Q: The target is a DUF4823 domain-containing protein from Myxococcus, possibly just one domain of it: MKSTRWTVLSFLFLSACVTKTEITRLRAGPPQLTAAESLYVFIPADGVYENKRFAGSALATSKAVFVAFYKRTPHVKLGNLTESFEEGMKAARAAQSKYLVRPTLLHWEDRATQWSGKPDQIDVKLELIDVATGKVVNSTRLKATSESMSHLSSRPEDLLPKPLEQFVSSLY

The starting design is a 64-residue minibinder: QSALEYLKEDYKKLSKQFKKLIKQYKKAKANGDDDKAKEVMAELKRTIADMKDTLLIIAQQMAQ

Predicted structure:
């Protein structure tokens, strides 16, 4: 019995902040995960927009990824700040993690004011990497924007939990 | 920087923000500024959620 009914209900409720989300699977054929598979959540480089680095955006993203997966399994580890991808893969192997989850912040936009006409925007690629082989077994792109009419969604990271929950649910 | 060290630092920042927001909420209520009070309450809810998530991750990292 698939859980499609609760997904439909989530589309019927109005949020206090109007957001648009788009989830695009870039690589088909993910494994069916169970609570037994362990995950290592990598912390990528911070997001950049118009030559401005958004300090803390990578940590905020990886914390959101951790929390989303933790709802399905207790076997989740958060990586270290400033580790390279190679160092993260080595750490994941040493921790005997089955998969490494690698976020990449493709677009990260924090609006300057609520009157600018530019919404908050994120574009995050998530790769699920088999630690033993180094192969990418799932690649999914999450895009989300806030509508410009509300100051209640003033931070780009507020856009992450909902599309991450949808993504993680698709893997289990 | 180790995961536990930076998570503890992050939690300290969130705690400071929480205290600041509590003061702002009380001031808005005392002034009868309902719009400001709603804005601050929304920020409080986000800050509380961030604090809960950060503590969860700290607890999980310490258990490993």

Where do they meet?

A: The site includes the target's helical residues L59, K63, F66, V67, Y70 and D158, strand residues V76 to L78, and loop residues I43, P74, G79 to L81 and L152 to R155. The binder faces it with two helices, the second making most of the contacts. All structures and effects here are computed, not measured, and reflect how favorable the predicted interface looks. Each variant is compared with the template, the best design so far.

Q: The first mutation is Y to H at position 6, in the binder's first helix. Y6 rests against the target's I43, L59, L78, N80 and L81 and hydrogen-bonds to the G79 backbone. What happens?

A: Computed binding holds about level, and the template stays. H6 gives up I43, L59 and L78 but adds a hydrogen bond to the L81 backbone, while the binder's D10 now meets L59. These may offset the smaller ring.

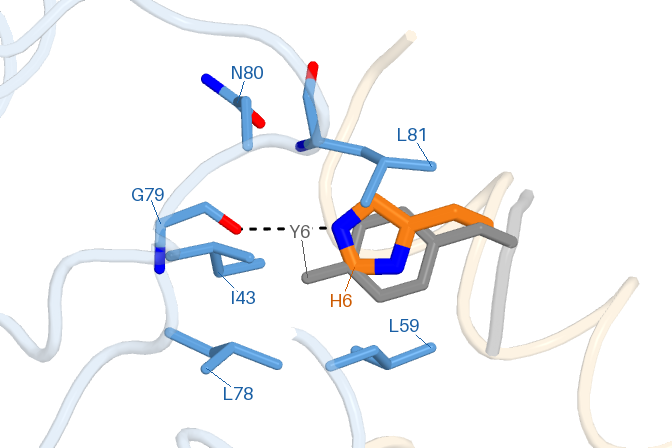
Y to H at binder position 6 near target L59, G79 and L81, with the old side chain gray, the new one orange and target residues blue. In every panel, a dashed line is a polar contact in that particular model; the text goes by what most predictions agree on, which may be fewer bonds.

Q: What about A to I at position 3, in the same helix? A3 makes only a backbone hydrogen bond, to the target's N80.

A: The modelled interaction gets stronger, and this becomes the template. I3 lies against the target's L78 and L81, while the binder's Y6 lets go of I43, L78 and G79. A larger nonpolar side chain probably covers these leucines better.

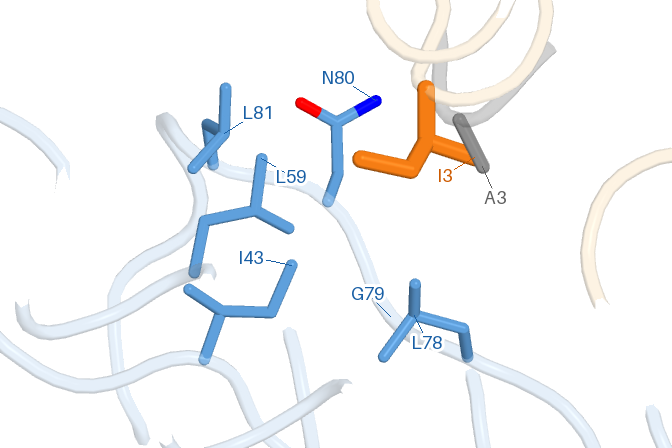
A to I at position 3, by target L78, N80 and L81.

Q: Take S to Y at position 2, E to S at 39 and D to E at 53. Only D53, in the second helix, has a steady contact, with the target's V67.

A: Computed binding goes down. Y2 and S39 merely graze the target, while E53 keeps V67 and adds a salt bridge to the target's K63. That new charge pair is not enough, and the contacts don't explain the loss.

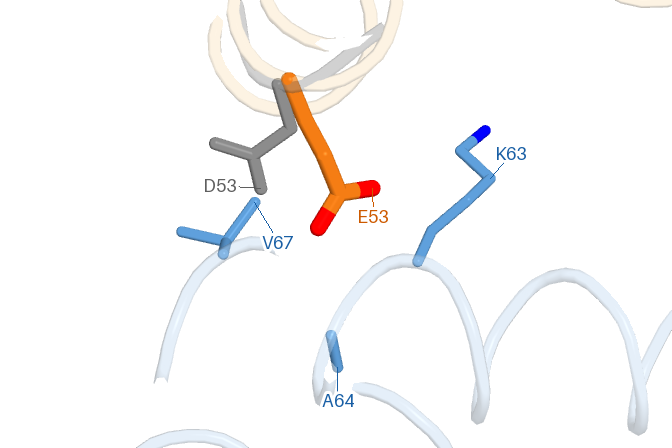
D to E at position 53, with target K63 and V67.

Q: And E to Q at position 43, L to I at 56 and Q to A at 64? E43 brushes the target's S153, L56 leans on Y70, and the terminal Q64 touches K77 and hydrogen-bonds to the V76 backbone.

A: The modelled interaction weakens. I56 still meets Y70, but Q43 and A64 hold nothing steadily. Losing the link to the target's strand is a plausible cause, though the mutations can't be separated.

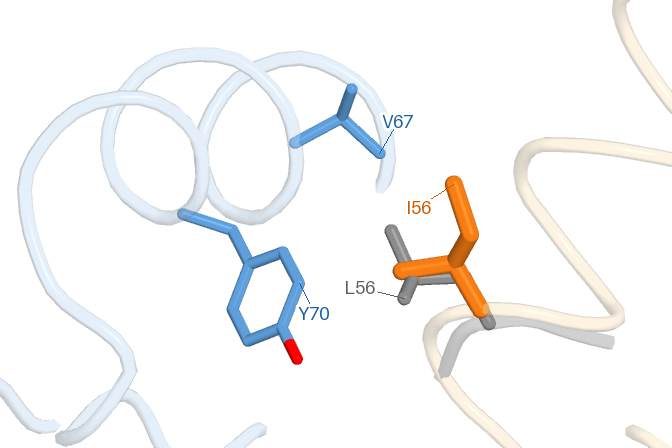
L to I at position 56, beside target V67 and Y70.

Q: What does D to G at position 53 do, where the aspartate sits against the target's V67?

A: Computed binding drops sharply. G53 hardly reaches F66 or V67, the binder shifts, and its I3 and Y6 lose L78 and L81 respectively. Glycine removes the side chain and tends to destabilize helices, and either could unsettle the fit.

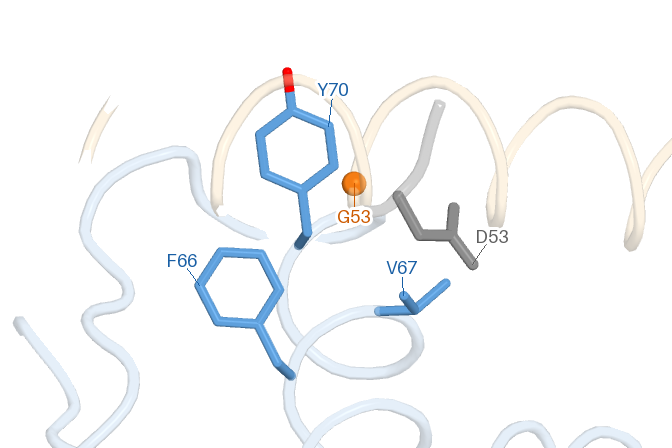
D to G at position 53, near target F66, V67 and Y70.

Q: Suppose D goes to S at position 53, with Q to M at 61. D53 touches the target's V67, while Q61 lies on L78 and hydrogen-bonds to its backbone.

A: The modelled interaction is much weaker. S53 only skims V67, M61 has no lasting contact, and the binder's I57 and Q64 lose L78 and K77 respectively. Serine may be too short, and methionine lacks glutamine's hydrogen-bonding amide.

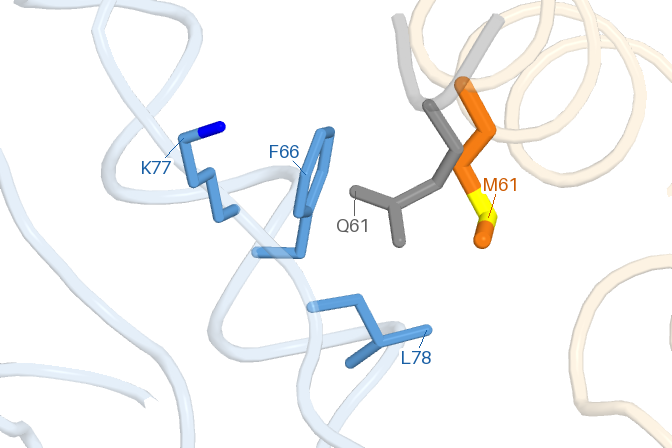
Q to M at position 61, with target K77 and L78.

Q: How about R to Y at position 46, in the second helix? R46 hydrogen-bonds to the target's S153 and forms a salt bridge with D158.

A: Computed binding falls. Y46 rests on D158, but the salt bridge and the S153 bonds are gone. This polar patch seems to prefer a long, positively charged hydrogen-bond donor.

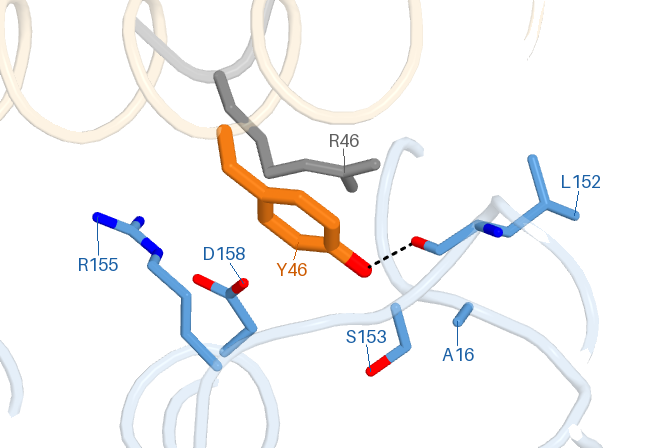
R to Y at position 46, near target S153, R155 and D158.

Q: Consider I to K at position 3, Y to D at 6 and D to F at 53. The old residues cover the target's L59, V67, L78 and L81.

A: The modelled interaction weakens greatly. The prediction settles on no reliable arrangement, so new contacts can't be read. Two charges facing leucines and a bulky ring by V67 are all possible causes.

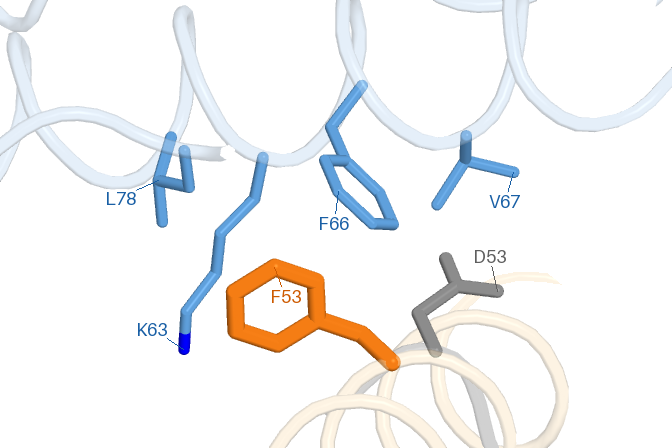
D to F at position 53, with target K63, F66 and V67.

Q: What of Q to Y at position 61, which replaces the glutamine bonded to the target's L78 backbone?

A: Computed binding goes far down. Y61 makes only glancing contact with L78, and the binder's Q64 loses its bond to V76. The ring apparently can't stand in for the amide along this strand.

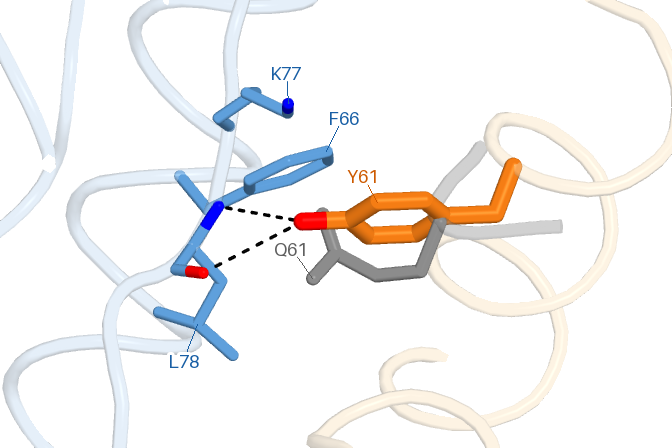
Q to Y at position 61, by target F66, K77 and L78.

Q: Next is E to D at position 39 with I to Y at 57. E39 has no regular partner, while I57 nestles among the target's K63, F66 and L78.

A: Computed binding falls steeply, and the binder's placement becomes uncertain. Tyrosine may be too big for that space, although it isn't tested alone.

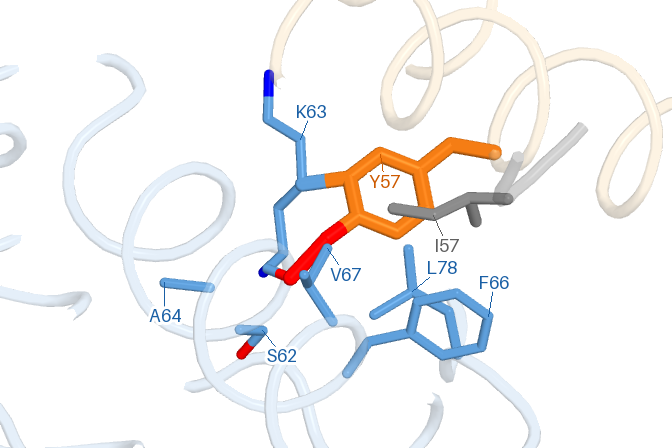
I to Y at position 57, among target K63, F66 and L78.

Q: What about R to H at position 46, D to Y at 50 and Q to K at 61? R46 engages the target's S153 and D158, D50 pairs with R155, and Q61 holds L78.

A: The modelled interaction gets much weaker. H46 and Y50 both hydrogen-bond to D158, and K61 keeps the L78 backbone bond. However, both original salt bridges vanish, and the binder's Q60 leaves Y70 and P74. The new contacts, including a salt bridge from the binder's E43 to R155, apparently don't compensate.

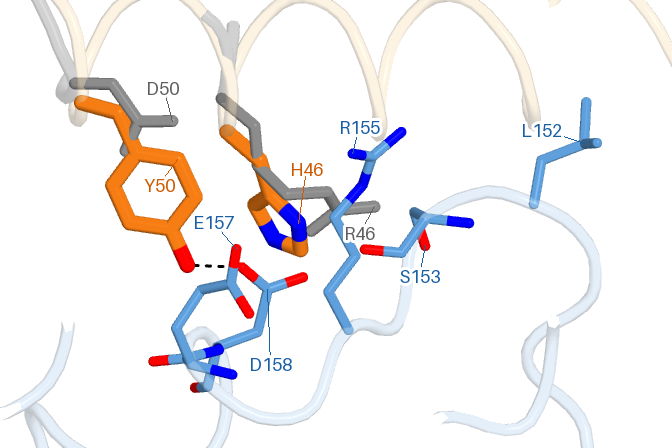
R to H at position 46 and D to Y at 50, near target S153, R155 and D158.

Q: And L to I at position 7, in the first helix, where L7 lightly touches the target's K63 and L78?

A: Computed binding goes down. I7 still grazes L78, but the binder's I57 and Q61 no longer press against it. Branching nearer the backbone may disturb how the two helices fit around that leucine.

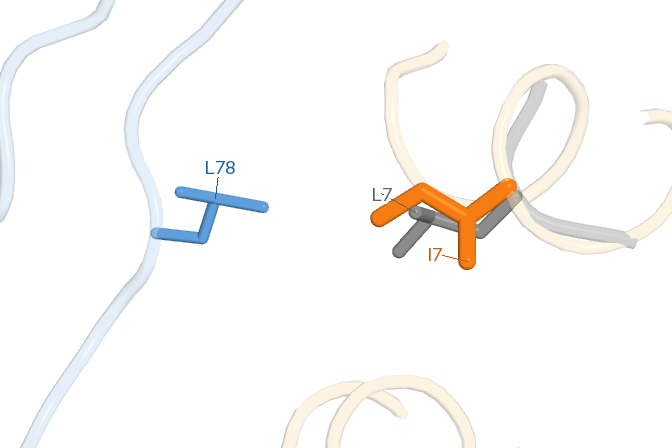
L to I at position 7 near target L78, with the old binder laid onto the new pose.

Q: Take Y to I at position 6, D to Q at 50 and I to Y at 57. Y6 touches the target's L59 and L81, D50 pairs with R155, and I57 meets K63, F66 and L78.

A: The modelled interaction is far weaker, with no dependable placement. Both variants with tyrosine at 57 end this way, which suggests crowding, but the other mutations could contribute.

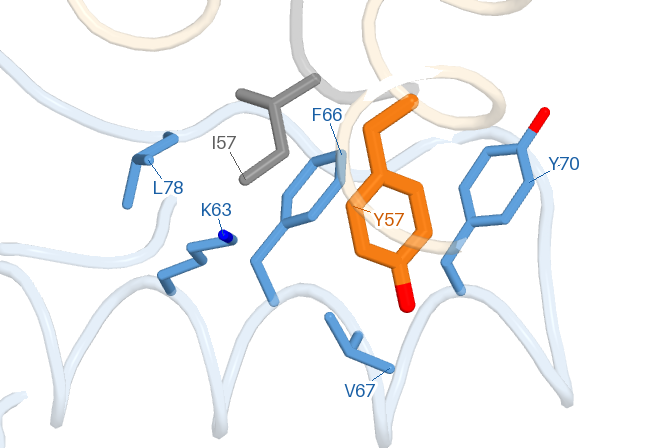
I to Y at position 57, with target K63, F66, V67 and L78.

Q: What follows from Q to V at position 60 with M to E at 62? Q60 lies on the target's F66 and Y70 and hydrogen-bonds to the P74 backbone, while M62 has no steady contact.

A: Computed binding rises sharply, and both mutations enter the template. V60 keeps F66 and Y70 without the hydrogen bond, and E62 stays off the target. A compact nonpolar side chain plausibly suits those aromatic rings, though E62 may help indirectly.

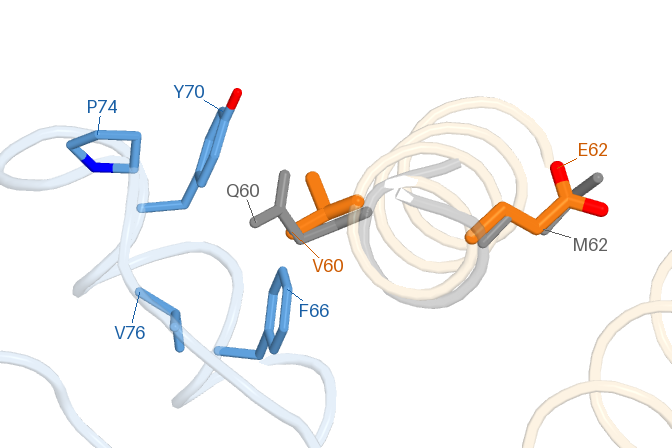
Q to V at position 60 and M to E at 62, with target F66, Y70 and P74.

Q: How does F to L at position 18 fare? F18 is in the first helix, with no steady target contact.

A: The modelled interaction is essentially unchanged, so the template keeps F18. L18 is also away from the interface, which probably explains the tolerance.

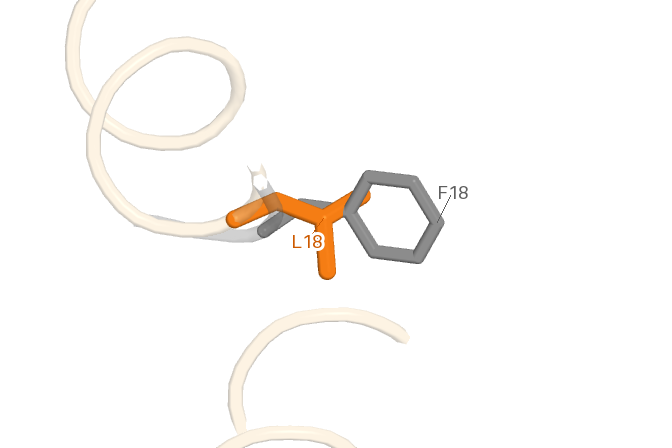
F to L at position 18, with no target residue close enough to draw.

Q: And I to M at position 57, between the target's K63, F66 and L78?

A: Computed binding drops a long way. M57 keeps K63 and F66 but misses L78, and the binder's T54 loses its hydrogen bond to K63. Methionine is also nonpolar, so isoleucine's shape seems to matter.

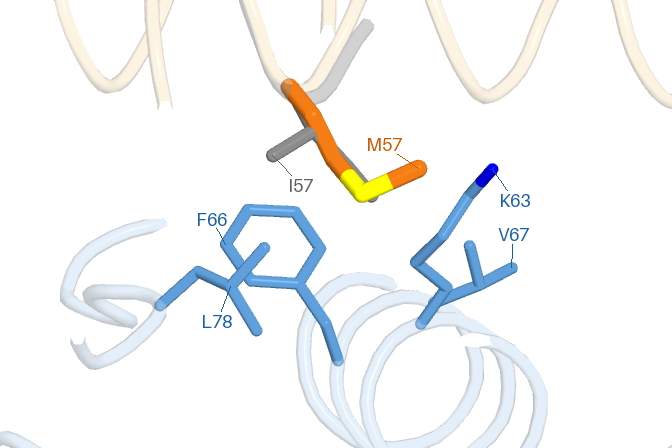
I to M at position 57, among target K63, F66 and L78.

Q: Consider Q to M at position 1, Y to R at 6 and E to F at 9. Only Y6 has steady contacts, with the target's L59 and L81.

A: The modelled interaction strengthens, and all three join the template. M1 brushes L81, R6 keeps both leucines, perhaps through its long carbon chain, and F9 has no steady partner. The binder's D10 loses its salt bridge to K63. These contacts don't explain the gain.

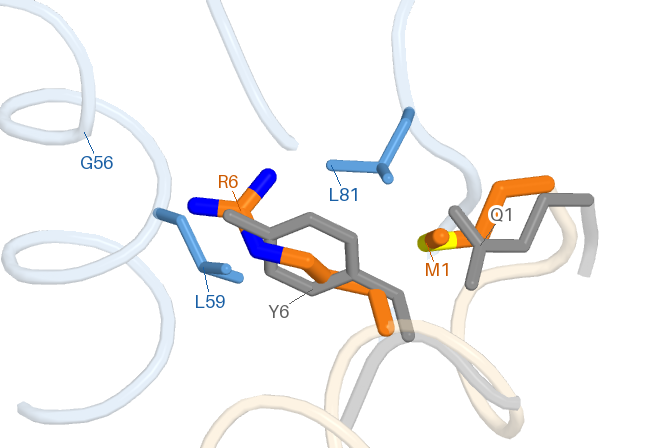
Y to R at position 6 and Q to M at 1, near target L59 and L81.

Q: What about R to S at position 6 with L to I at 56? R6 spans the target's L59 and L81, and L56 rests on Y70.

A: Computed binding goes down steeply. S6 scarcely reaches L81, while I56 keeps Y70. Serine may leave the leucines uncovered, but I56 also appears in an earlier weaker variant and could share the blame.

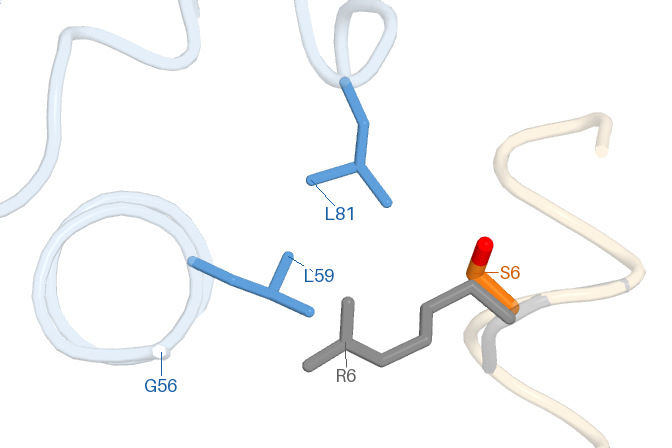
R to S at position 6, near target L59 and L81.

Q: Which design is best overall?

A: The one with M1, I3, R6, F9, V60 and E62. Its computed binding is far above the start's, and its interface is predicted with confidence: MSILERLKFDYKKLSKQFKKLIKQYKKAKANGDDDKAKEVMAELKRTIADMKDTLLIIAVQEAQ

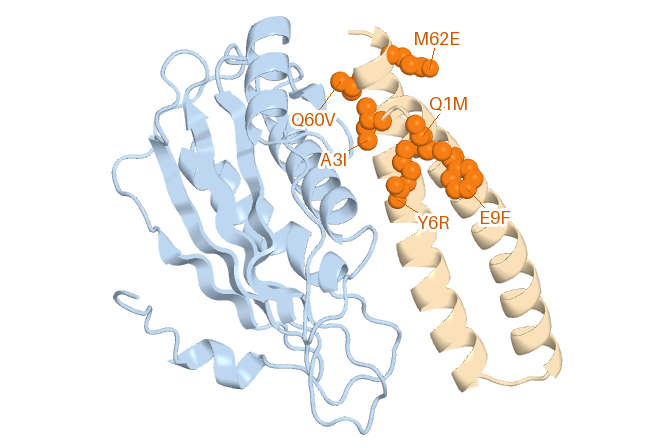
The final complex, with the target pale blue, the binder pale orange and side chains that differ from the start as orange spheres.

Q: So what does this target want from a binder?

A: The predictions favor nonpolar side chains of the right shape: isoleucine at binder position 3 over the target's L78 and L81, leucine at 7 beside it, and isoleucine at 57 among K63, F66 and L78. Less certainly, they favor valine at 60 and leucine at 56 by Y70. Position 6 accepts tyrosine, histidine or arginine, all fairly large.

Around that core, the predictions favor polar anchors: R46 for the target's S153 and D158, Q61 for the L78 backbone, and probably D50 for R155 and Q64 for V76. Aspartate at 53, against V67, is never bettered.

They argue against glycine at 53, methionine at 57, tyrosine at 46 or 61, and isoleucine at 7. Tyrosine at 57 and short polar residues at 6 also look unfavorable, though they appear only alongside other mutations.